# Side-chain replacements in a nanobody against EthD

The surface this nanobody covers on EthD, a bacterial ethyl tert-butyl ether degradation protein, includes a helix bearing both charged and nonpolar side chains, the loop before it, and a neighbouring hydrophobic patch. All structures here are computed, and each outcome is inferred from them, not measured.

Target sequence: MVKIVFCLRRNPAMSTEEFQDYWRNRHASLVAERAASLGILRYVQSHRLQTAAFDYMADERGCHVPPYDGVAELWFGSEKVLTRTKAPPEAALEATRDLIADEARFIDLQNSPIFVAVEHEIL

Starting nanobody: DVQLVESGGGLVQPGGSLRLSCAASGRDFEYLTMGWFRQAPGKAREFVVAISRFGGTKDAVSLEGRFTISRDNAKNTVYLQINSLRPEDTAVYYCASTIIWFGQNVDEPDSYAYWGQGTLVTVSS

Modelled complex:
């Protein structure tokens, strides 16, 4: 099993609250409706908590890169699903176009890293 | 659906240059990855070059950089500039397109959902 990790920085034209609402209540539905067409087995959104009690965690470790506004994780059955050599069905092409277009509405894409990962369960 | 029409093929002399065009219609062009392939008589279809929706390119190493792809999103068109033409470049050249979801191999013909009819390039010996 592999996952896509998408580290989101919000569209700077949106407040944090607008970004969180759009992602959870608008974009999430688009992903869920298209999950089967794209082979997505699980989809999880992690929304950054803005509580002041957490502000010093990064400073205590010397972490100077600004945090992301959230992280999306999408699971797939295998790496082969992500690297297949066969043209996708029309439904998958449409799903891909719809999601890419919607991501541009709320994500600062140029500053949002995306990568593929494998999990190693330690605990 | 996407429809692709190639043009610009013809007869050229060795050492010459040629520019092929591929006009796309139908689906929103800005989301397409575009590729060029070629097929010489009696041979398998061969990858030439591809361009992502944002302009990143991959080309076949064996072609030694003689083939350059570019795109014009305002005209829904991709171009293939062929320089230093050789007799072995004689082939039917095909434009192809797809939407990349993940890490599909852009150098594999089977990764492409839409294909043009091809344009013939003949390099006289």
């Amino acid at each position: 099993m592999v996952k896509i990790v998408f580290c989101l920085r919000r569209n700077p034209a949106m407040s944090t609250e607008e970004f969180q609402d759009y992602w959870r209540n608008r974009h999430a539905s688009l992903v869920a409706e298209r999950a089967a067409s794209l082979g997505i087995l699980r989809y999880v959104q992690s929304h950054r908590l803005q509580t002041a009690a957490f502000d010093y965690m990064a400073d205590e470790r010397g972490c100077h890169v600004p945090p992301y506004d959230g992280v999306a994780e999408l699971w797939f059955g295998s790496e082969k699903v992500l690297t297949r050599t066969k043209a996708p069905p029309e439904a998958a092409l449409e799903a891909t176009r719809d999601l890419i277009a919607d991501e541009a509405r709320f994500i600062d894409l140029q500053n949002s890293p995306i990568f593929v990962a494998v999990e190693h369960e330690i605990l | 659906d996407v429809q692709l029409v190639e043009s610009g093929g013809g007869l050229v002399q060795p050492g010459g240059s040629l520019r092929l065009s591929c006009a796309a219609s139908g689906r929103d062009f800005e989301y397409l990855t575009m590729g060029w392939f070629r097929q010489a008589p009696g041979k398998a279809r061969e990858f030439v070059v591809a361009i992502s929706r944002f302009g990143g390119t991959k080309d076949a190493v064996s072609l030694e950089g003689r083939f350059t792809i570019s795109r014009d999103n305002a005209k829904n068109t991709v171009y293939l500039q062929i320089n230093s033409l050789r007799p072995e470049d004689t082939a039917v050249y095909y434009c192809a397109s797809t939407i990349i979801w993940f890490g599909q191999n852009v150098d594999e013909p089977d990764s492409y959902a839409y294909w043009g009819q091809g344009t013939l390039v003949t390099v006289s010996s």

Numbering runs sequentially along each chain, not by an antibody scheme. At the start, the binder's CDR1 loop lies against the helix near target Arg97, while its CDR3 loop reaches from target Leu93 to the patch around Phe76 and Leu82. Every replacement is in the binder, and each round builds on the best design so far.

## Round 1: W101N and F102I

How does predicted binding shift, if at all, with W101N and F102I? It shifts sharply downward.

In CDR3, Trp101 originally rests against target Leu38 and Thr96, and Phe102 against Ile4, Phe76 and Leu82. The variant has no reliable placement on the target. Polar asparagine is probably a poor substitute for tryptophan in these greasy surroundings, but the two replacements cannot be judged separately.

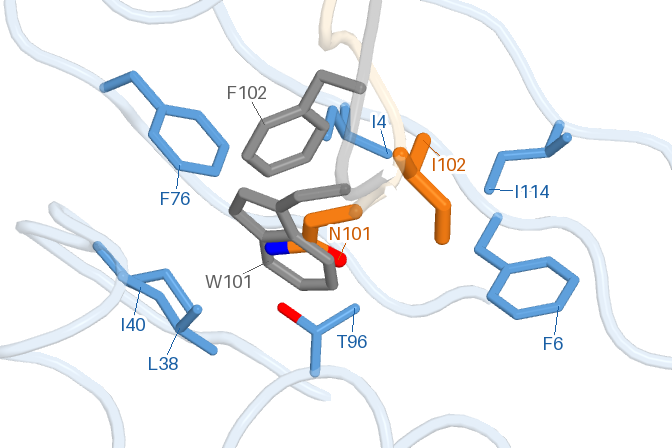
F102I and W101N, with old side chains in gray, new ones in orange and target residues, including Leu38 and Phe76, in blue. In every panel, a dashed line is a polar contact in that particular model; some don't hold up in repeat predictions, and the text doesn't count them.

## Round 2: Y31F

Does Y31F favour predicted binding or disfavour it? Neither, it seems.

This CDR1 ring lies against target Arg97, Ile100 and Ala101 with or without its hydroxyl, suggesting that the ring itself supplies the contact. Tyr31 stays.

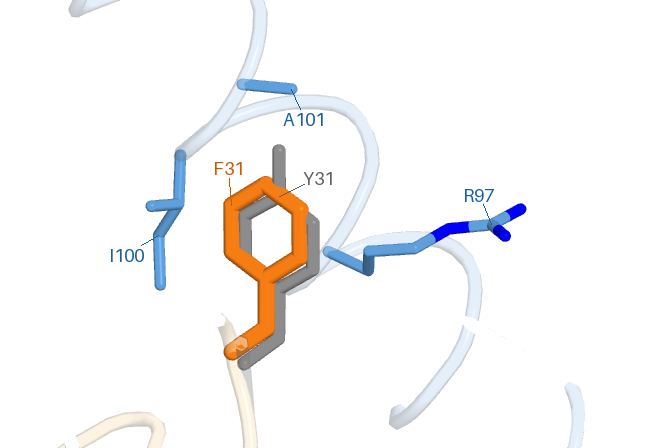
Y31F beside target Arg97, Ile100 and Ala101.

## Round 3: S111V

Is the S111V variant predicted to bind less or more avidly than the best design so far? About equally avidly.

Ser111 in CDR3 only grazes the target loop from Thr85 to Pro88. Valine makes firmer contact with Thr85, but binder Arg27 loses its salt bridge to target Glu94, which may offset any gain. Serine stays.

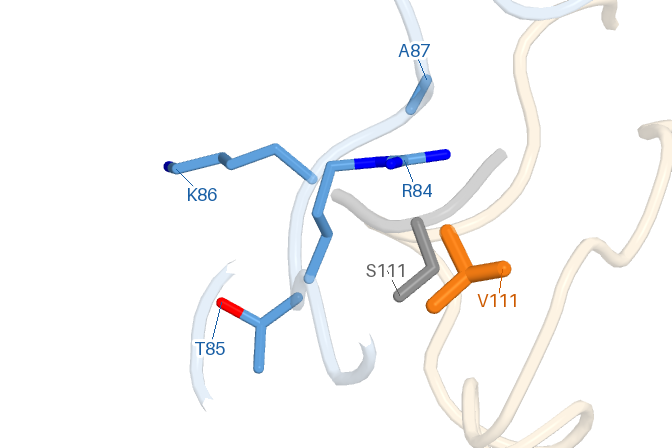
S111V beside target Arg84 to Ala87.

## Round 4: S111Q

Does S111Q move predicted binding up or down? It hardly moves.

Glutamine is longer than serine but still only brushes the target loop, now including Thr83 and Arg84. Its amide finds no steady partner, and it is not kept.

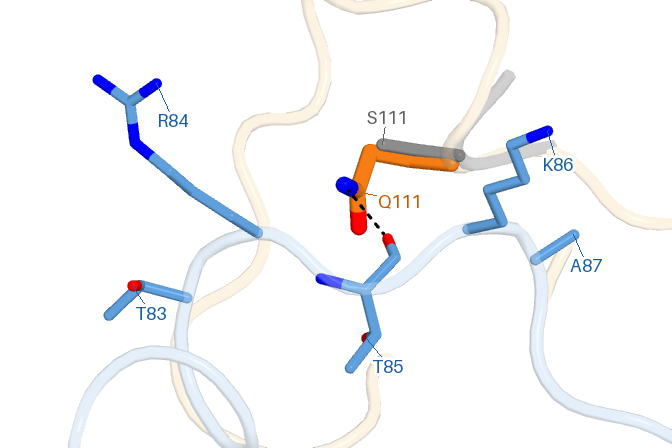
S111Q beside target Thr83 to Ala87.

## Round 5: F102V and N105S

Do F102V and N105S together favour binding or disfavour it? The prediction favours it.

Val102 keeps phenylalanine's contact with target Leu82 but gives up Ile4 and Phe76, and binder Trp101 now reaches Phe76. Further along CDR3, Asn105 skims target Thr83, whereas Ser105 makes no lasting contact. The smaller residue at 102 may leave room for tryptophan to settle in, though neither replacement is tested alone. Both are carried forward.

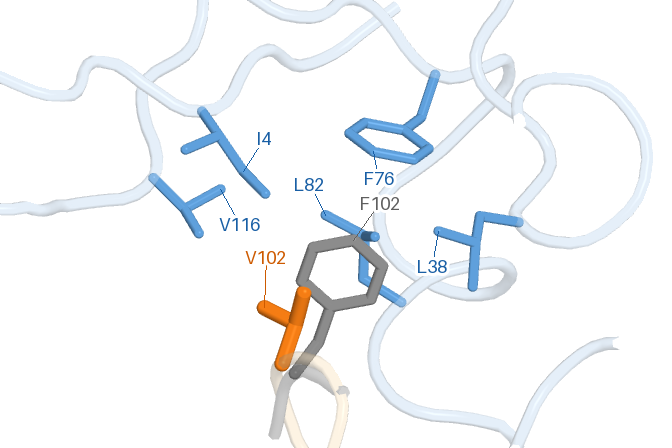
F102V among target Ile4, Leu38, Phe76, Leu82 and Val116.

## Round 6: D28N, Y112N and A113D

With D28N, Y112N and A113D, is modelled binding less or more avid? Far less avid.

In CDR1, neutral Asn28 still touches target Arg97 but loses aspartate's salt bridge to it. In CDR3, position 112 remains marginal to target Ala87, while Asp113 presses a charge against hydrophobic Leu93, which alanine only grazes.

Binder Ile99 and Gln104 gain contacts with target Arg84, but Ile99 leaves Leu93, Trp101 leaves Phe76, and Tyr114 loses its hydrogen bond to Glu90. Either charge change could be responsible, and none of the three replacements is kept.

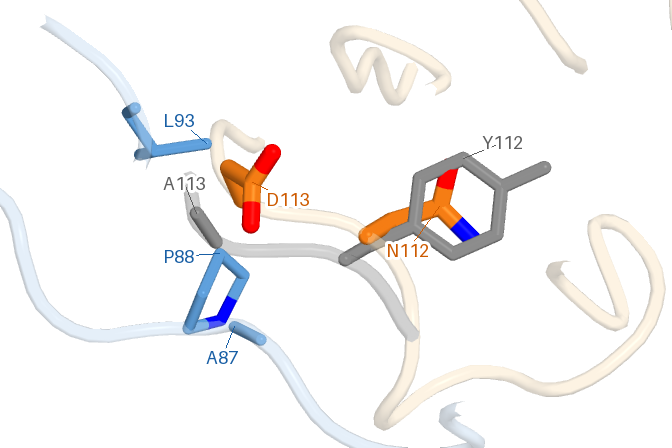
A113D and Y112N near target Ala87, Pro88 and Leu93.

## Round 7: S111A

Which way, if any, does predicted binding shift with S111A? It shifts upward.

Alanine sits against target Thr85, which serine only brushes. Target Arg84 also becomes engaged, hydrogen bonding with the backbones of binder Ile99 and Ser105 and touching Trp101.

A small nonpolar side chain may let the two loops lie closer together. Valine also reaches Thr85 without a net gain, so that contact alone is probably not the explanation, although valine and glutamine are tested on the starting design. Ala111 is carried forward.

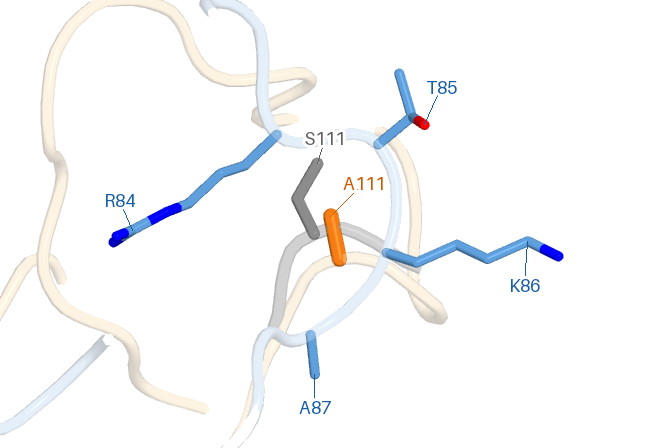
S111A beside target Arg84 to Ala87.

## Round 8: T33S, D107E and Y112W

Is binding predicted to be favoured or disfavoured by T33S, D107E and Y112W? Favoured.

Position 33 in CDR1 and position 107 in CDR3 have no persistent contact with the target before or after, and Trp112, like tyrosine, only grazes target Ala87. The contacts do not explain the gain. All three are carried forward, with no way to credit any one.

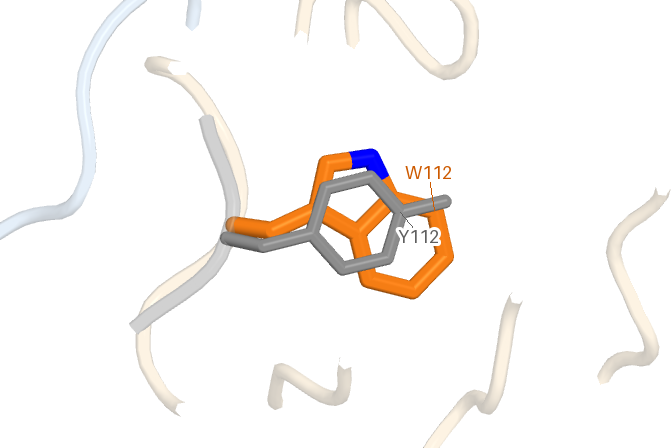
Y112W, with no target residue close enough to be drawn.

## Round 9: T98I, V102F and S105R

Should T98I, V102F and S105R give less or more avid binding? Much less avid, by prediction.

Each enlarges a CDR3 side chain. Ile98 leans on target Leu93, which threonine only skims. Phe102 reaches beyond target Leu82 to Ile4, Phe76 and Ile114. Arg105 keeps serine's backbone hydrogen bond to target Arg84 and its contact with Thr85, but also lies against Arg84, pairing positive charges.

Meanwhile, binder Ile99 and Ala113 lose Leu93, and Ile99 loses its hydrogen bond to Arg84. The added bulk seems to displace useful contacts, so the set is dropped.

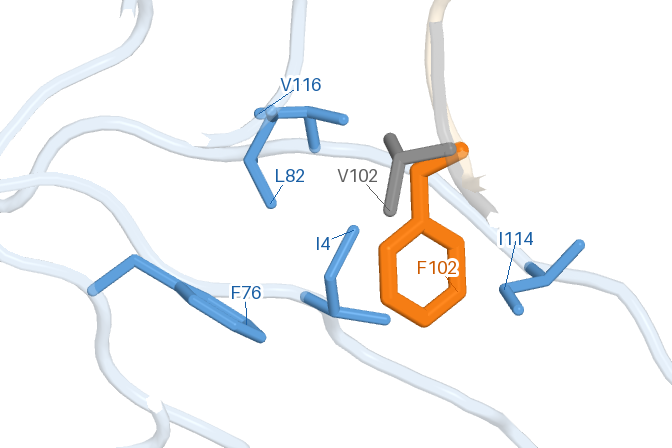
V102F among target Ile4, Phe76, Leu82, Ile114 and Val116.

## Round 10: R27S, R53K and G103E

What shift in computed binding follows R27S, R53K and G103E? A steep fall.

Beforehand, Arg27 in CDR1 sits near the like-charged target Arg97, Arg53 in CDR2 grazes Ile100, and Gly103 in CDR3 forms backbone hydrogen bonds with Leu82 and Arg84. The variant cannot be placed with confidence. Glycine permits close approaches and backbone angles that glutamate may not, making G103E a plausible but unproven cause. None is kept.

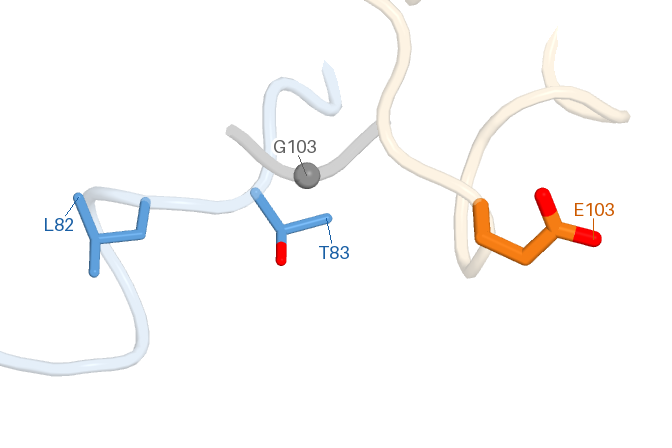
G103E near target Leu82 and Thr83, with the variant laid onto the earlier design's pose.

## Round 11: R53K, D110S and Y114K

Do R53K, D110S and Y114K favour or disfavour modelled binding? They strongly disfavour it.

Arg53 has only its light contact with target Ile100. In CDR3, Asp110 bonds backbone to backbone with target Ala87, and Tyr114 hydrogen bonds to Glu90 while covering Leu93. No dependable pose emerges for the variant. Lysine could pair with Glu90 but lacks a flat ring for Leu93, which is one possible reason among three simultaneous changes. The set is dropped.

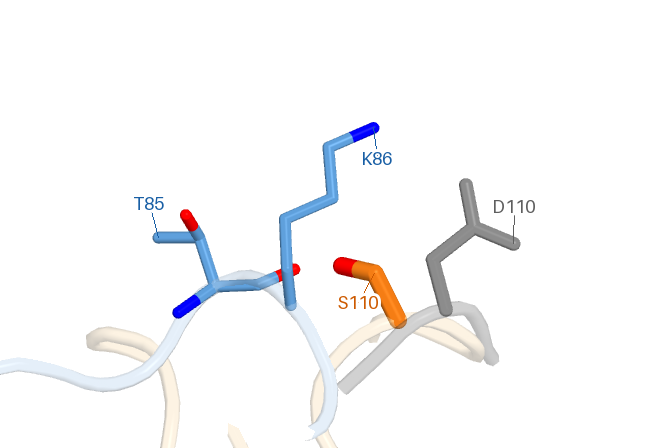
D110S near target Thr85 and Lys86, with the variant laid onto the earlier design's pose.

## Round 12: W101F

Is the W101F variant expected to bind less or more avidly? About as avidly as the best design so far.

Phenylalanine retains target Leu38, Phe76 and Thr96, while giving up tryptophan's reach to Arg84 and Leu99. An aromatic ring on the shared contacts appears sufficient, consistent with the poor prediction for the variant containing Asn101. Trp101 stays.

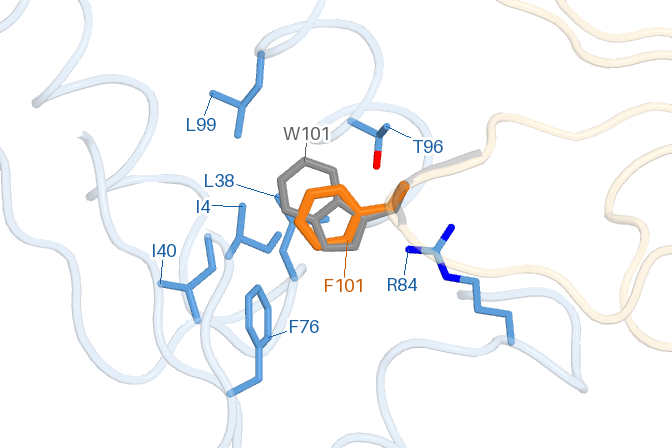
W101F among target residues including Leu38, Phe76, Arg84, Thr96 and Leu99.

## Round 13: Y31F

On the present design, does Y31F shift predicted binding? Not appreciably.

Both rings again rest on target Arg97, Ile100 and Ala101, so the hydroxyl still looks dispensable. Binder Arg27 gains a salt bridge to target Glu90 without evident benefit. Tyr31 stays.

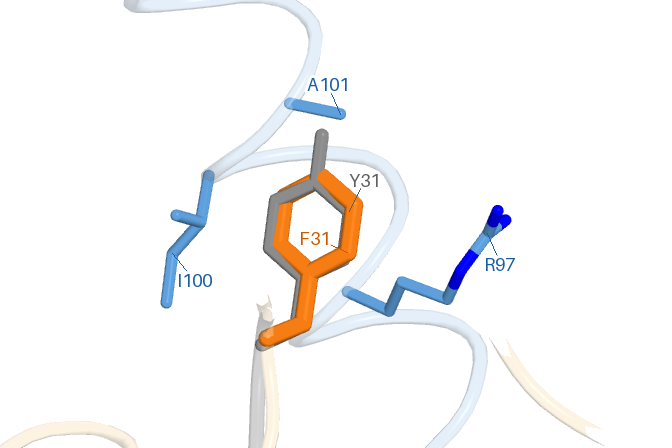
Y31F beside target Arg97, Ile100 and Ala101.

## Round 14: R27E and R53F

Does the prediction favour or disfavour R27E with R53F? It heavily disfavours the pair.

Swapping Arg27 for glutamate might seem to relieve repulsion from target Arg97, and Phe53 might seem to suit Ile100, which arginine only brushes. Yet the variant finds no convincing position. Glu27 could be repelled by target Glu90 and Glu94, or Arg53 could matter more than its contact suggests. Both arginines stay.

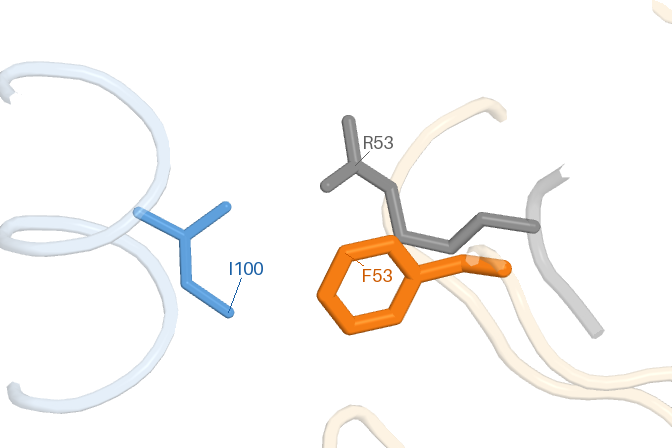
R53F near target Ile100, with the variant laid onto the earlier design's pose.

## Round 15: M34F

Does M34F make predicted binding less or more avid? It stays roughly as avid.

Neither side chain at this CDR1 position holds a contact with the target. Binder Arg27 gains a salt bridge to target Glu94 and Trp101 loses Leu99, both indirect changes. Met34 stays.

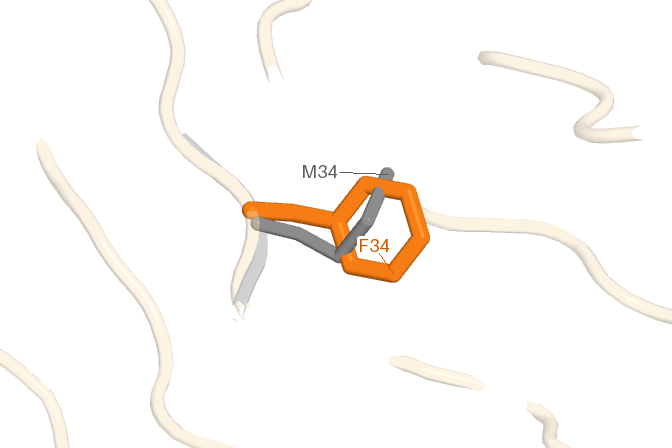
M34F, with no target residue close enough to be drawn.

## Round 16: L32F and T98V

How does modelled binding shift with L32F and T98V? It barely shifts.

Position 32 in CDR1 stays clear of the target. Val98 meets target Pro88, whereas threonine grazes Leu93. Binder Trp101 gains target Ile40 and Gln104 gains Arg84, but Ile99 loses its hydrogen bond to Arg84 and Ala113 leaves Leu93. The exchanges seem to cancel, and neither replacement is kept.

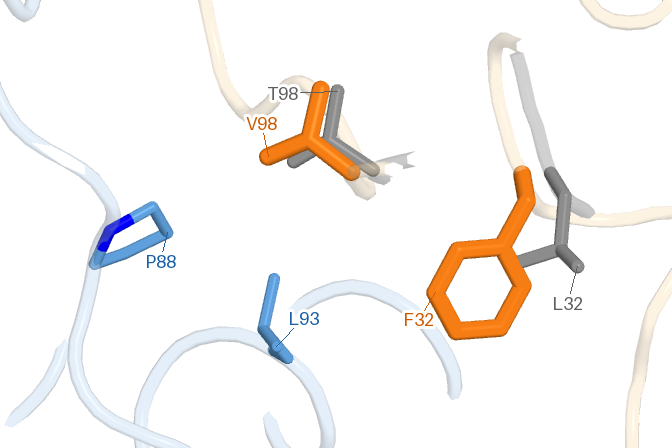
T98V and L32F, with target Pro88 and Leu93.

## Round 17: I99E

Does I99E favour or disfavour predicted binding? It disfavours it greatly.

Binder Ile99 nestles against target Leu93, Thr96 and Arg97, with its backbone hydrogen bonded to Arg84. With glutamate there, no trustworthy pose remains. Although Arg97 offers an opposite charge, the site probably needs nonpolar contact, and burying a carboxylate is costly. Ile99 stays.

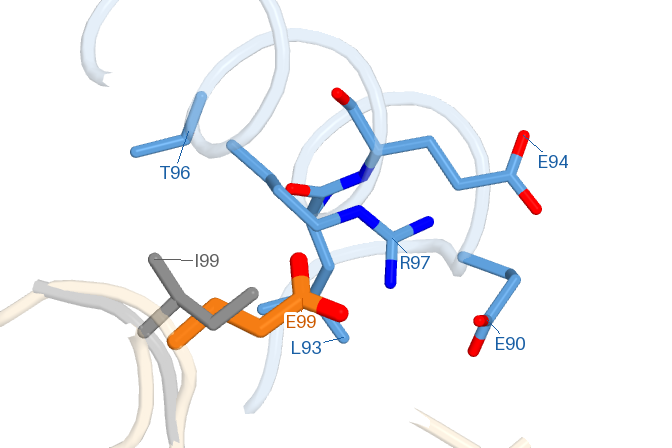
I99E near target Glu90, Leu93, Glu94, Thr96 and Arg97, with the variant laid onto the earlier design's pose.

## Round 18: I99L, V102A and G103V

Is a variant with I99L, V102A and G103V predicted to bind less or more avidly? Far less avidly.

Leucine changes the branching of the side chain facing target Leu93, Thr96 and Arg97. Alanine shortens the one touching Leu82, and valine adds bulk where Gly103 bonds to the backbones of Leu82 and Arg84. The variant's placement is too uncertain to yield contacts. Both variants lacking Gly103 fare badly, but neither isolates it. The set is dropped.

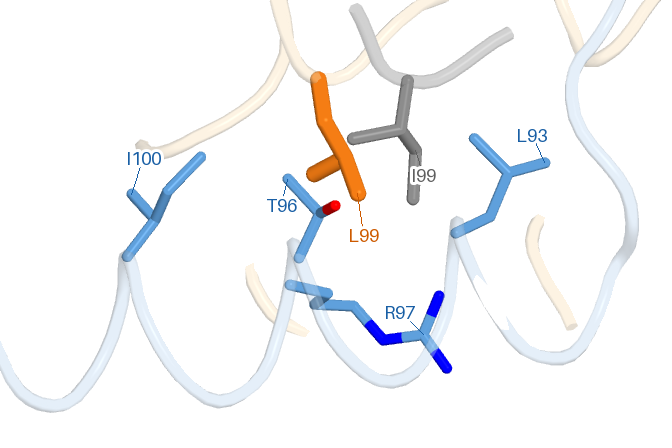
I99L beside target Leu93, Thr96, Arg97 and Ile100.

## The final design

The best design overall comes from round 8 and carries T33S, F102V, N105S, D107E, S111A and Y112W. Its interface is modelled with confidence, and its predicted binding is far better than at the start.

Final sequence: DVQLVESGGGLVQPGGSLRLSCAASGRDFEYLSMGWFRQAPGKAREFVVAISRFGGTKDAVSLEGRFTISRDNAKNTVYLQINSLRPEDTAVYYCASTIIWVGQSVEEPDAWAYWGQGTLVTVSS

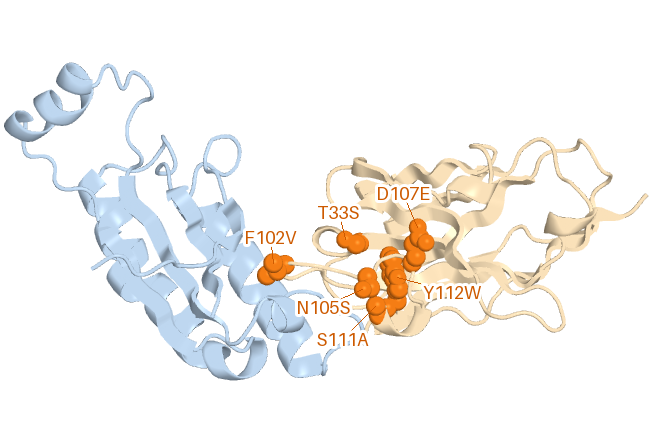
The whole final complex, with the target pale blue, the binder pale orange and side chains that differ from the start as orange spheres.

## What this target wants from a binder

The predictions favour nonpolar contact along the target helix: isoleucine at binder position 99 against Leu93, Thr96 and Arg97, and tyrosine or phenylalanine at 31 against Arg97, Ile100 and Ala101. The target's patch at Leu38, Phe76 and Thr96 suits tryptophan or phenylalanine at binder 101. Beside it, the favoured design has a modest valine at 102 on target Leu82.

Along the target loop, the predictions favour small side chains and backbone hydrogen bonds. Binder Ala111 against Thr85 is the one gain traced to a single replacement. Gly103, Ser105 and Asp110 bond to the target backbone, and Tyr114 bridges target Glu90 and Leu93, though none of these four is tested alone.

The predictions argue most directly against a negative charge at binder 99. Combined replacements also counsel caution over a polar residue at 101, any side chain at 103, added bulk at 102 and 105, charges at 113 or 114, and changes to Arg27, Asp28 or Arg53. Extra contacts alone do not reliably improve predicted binding.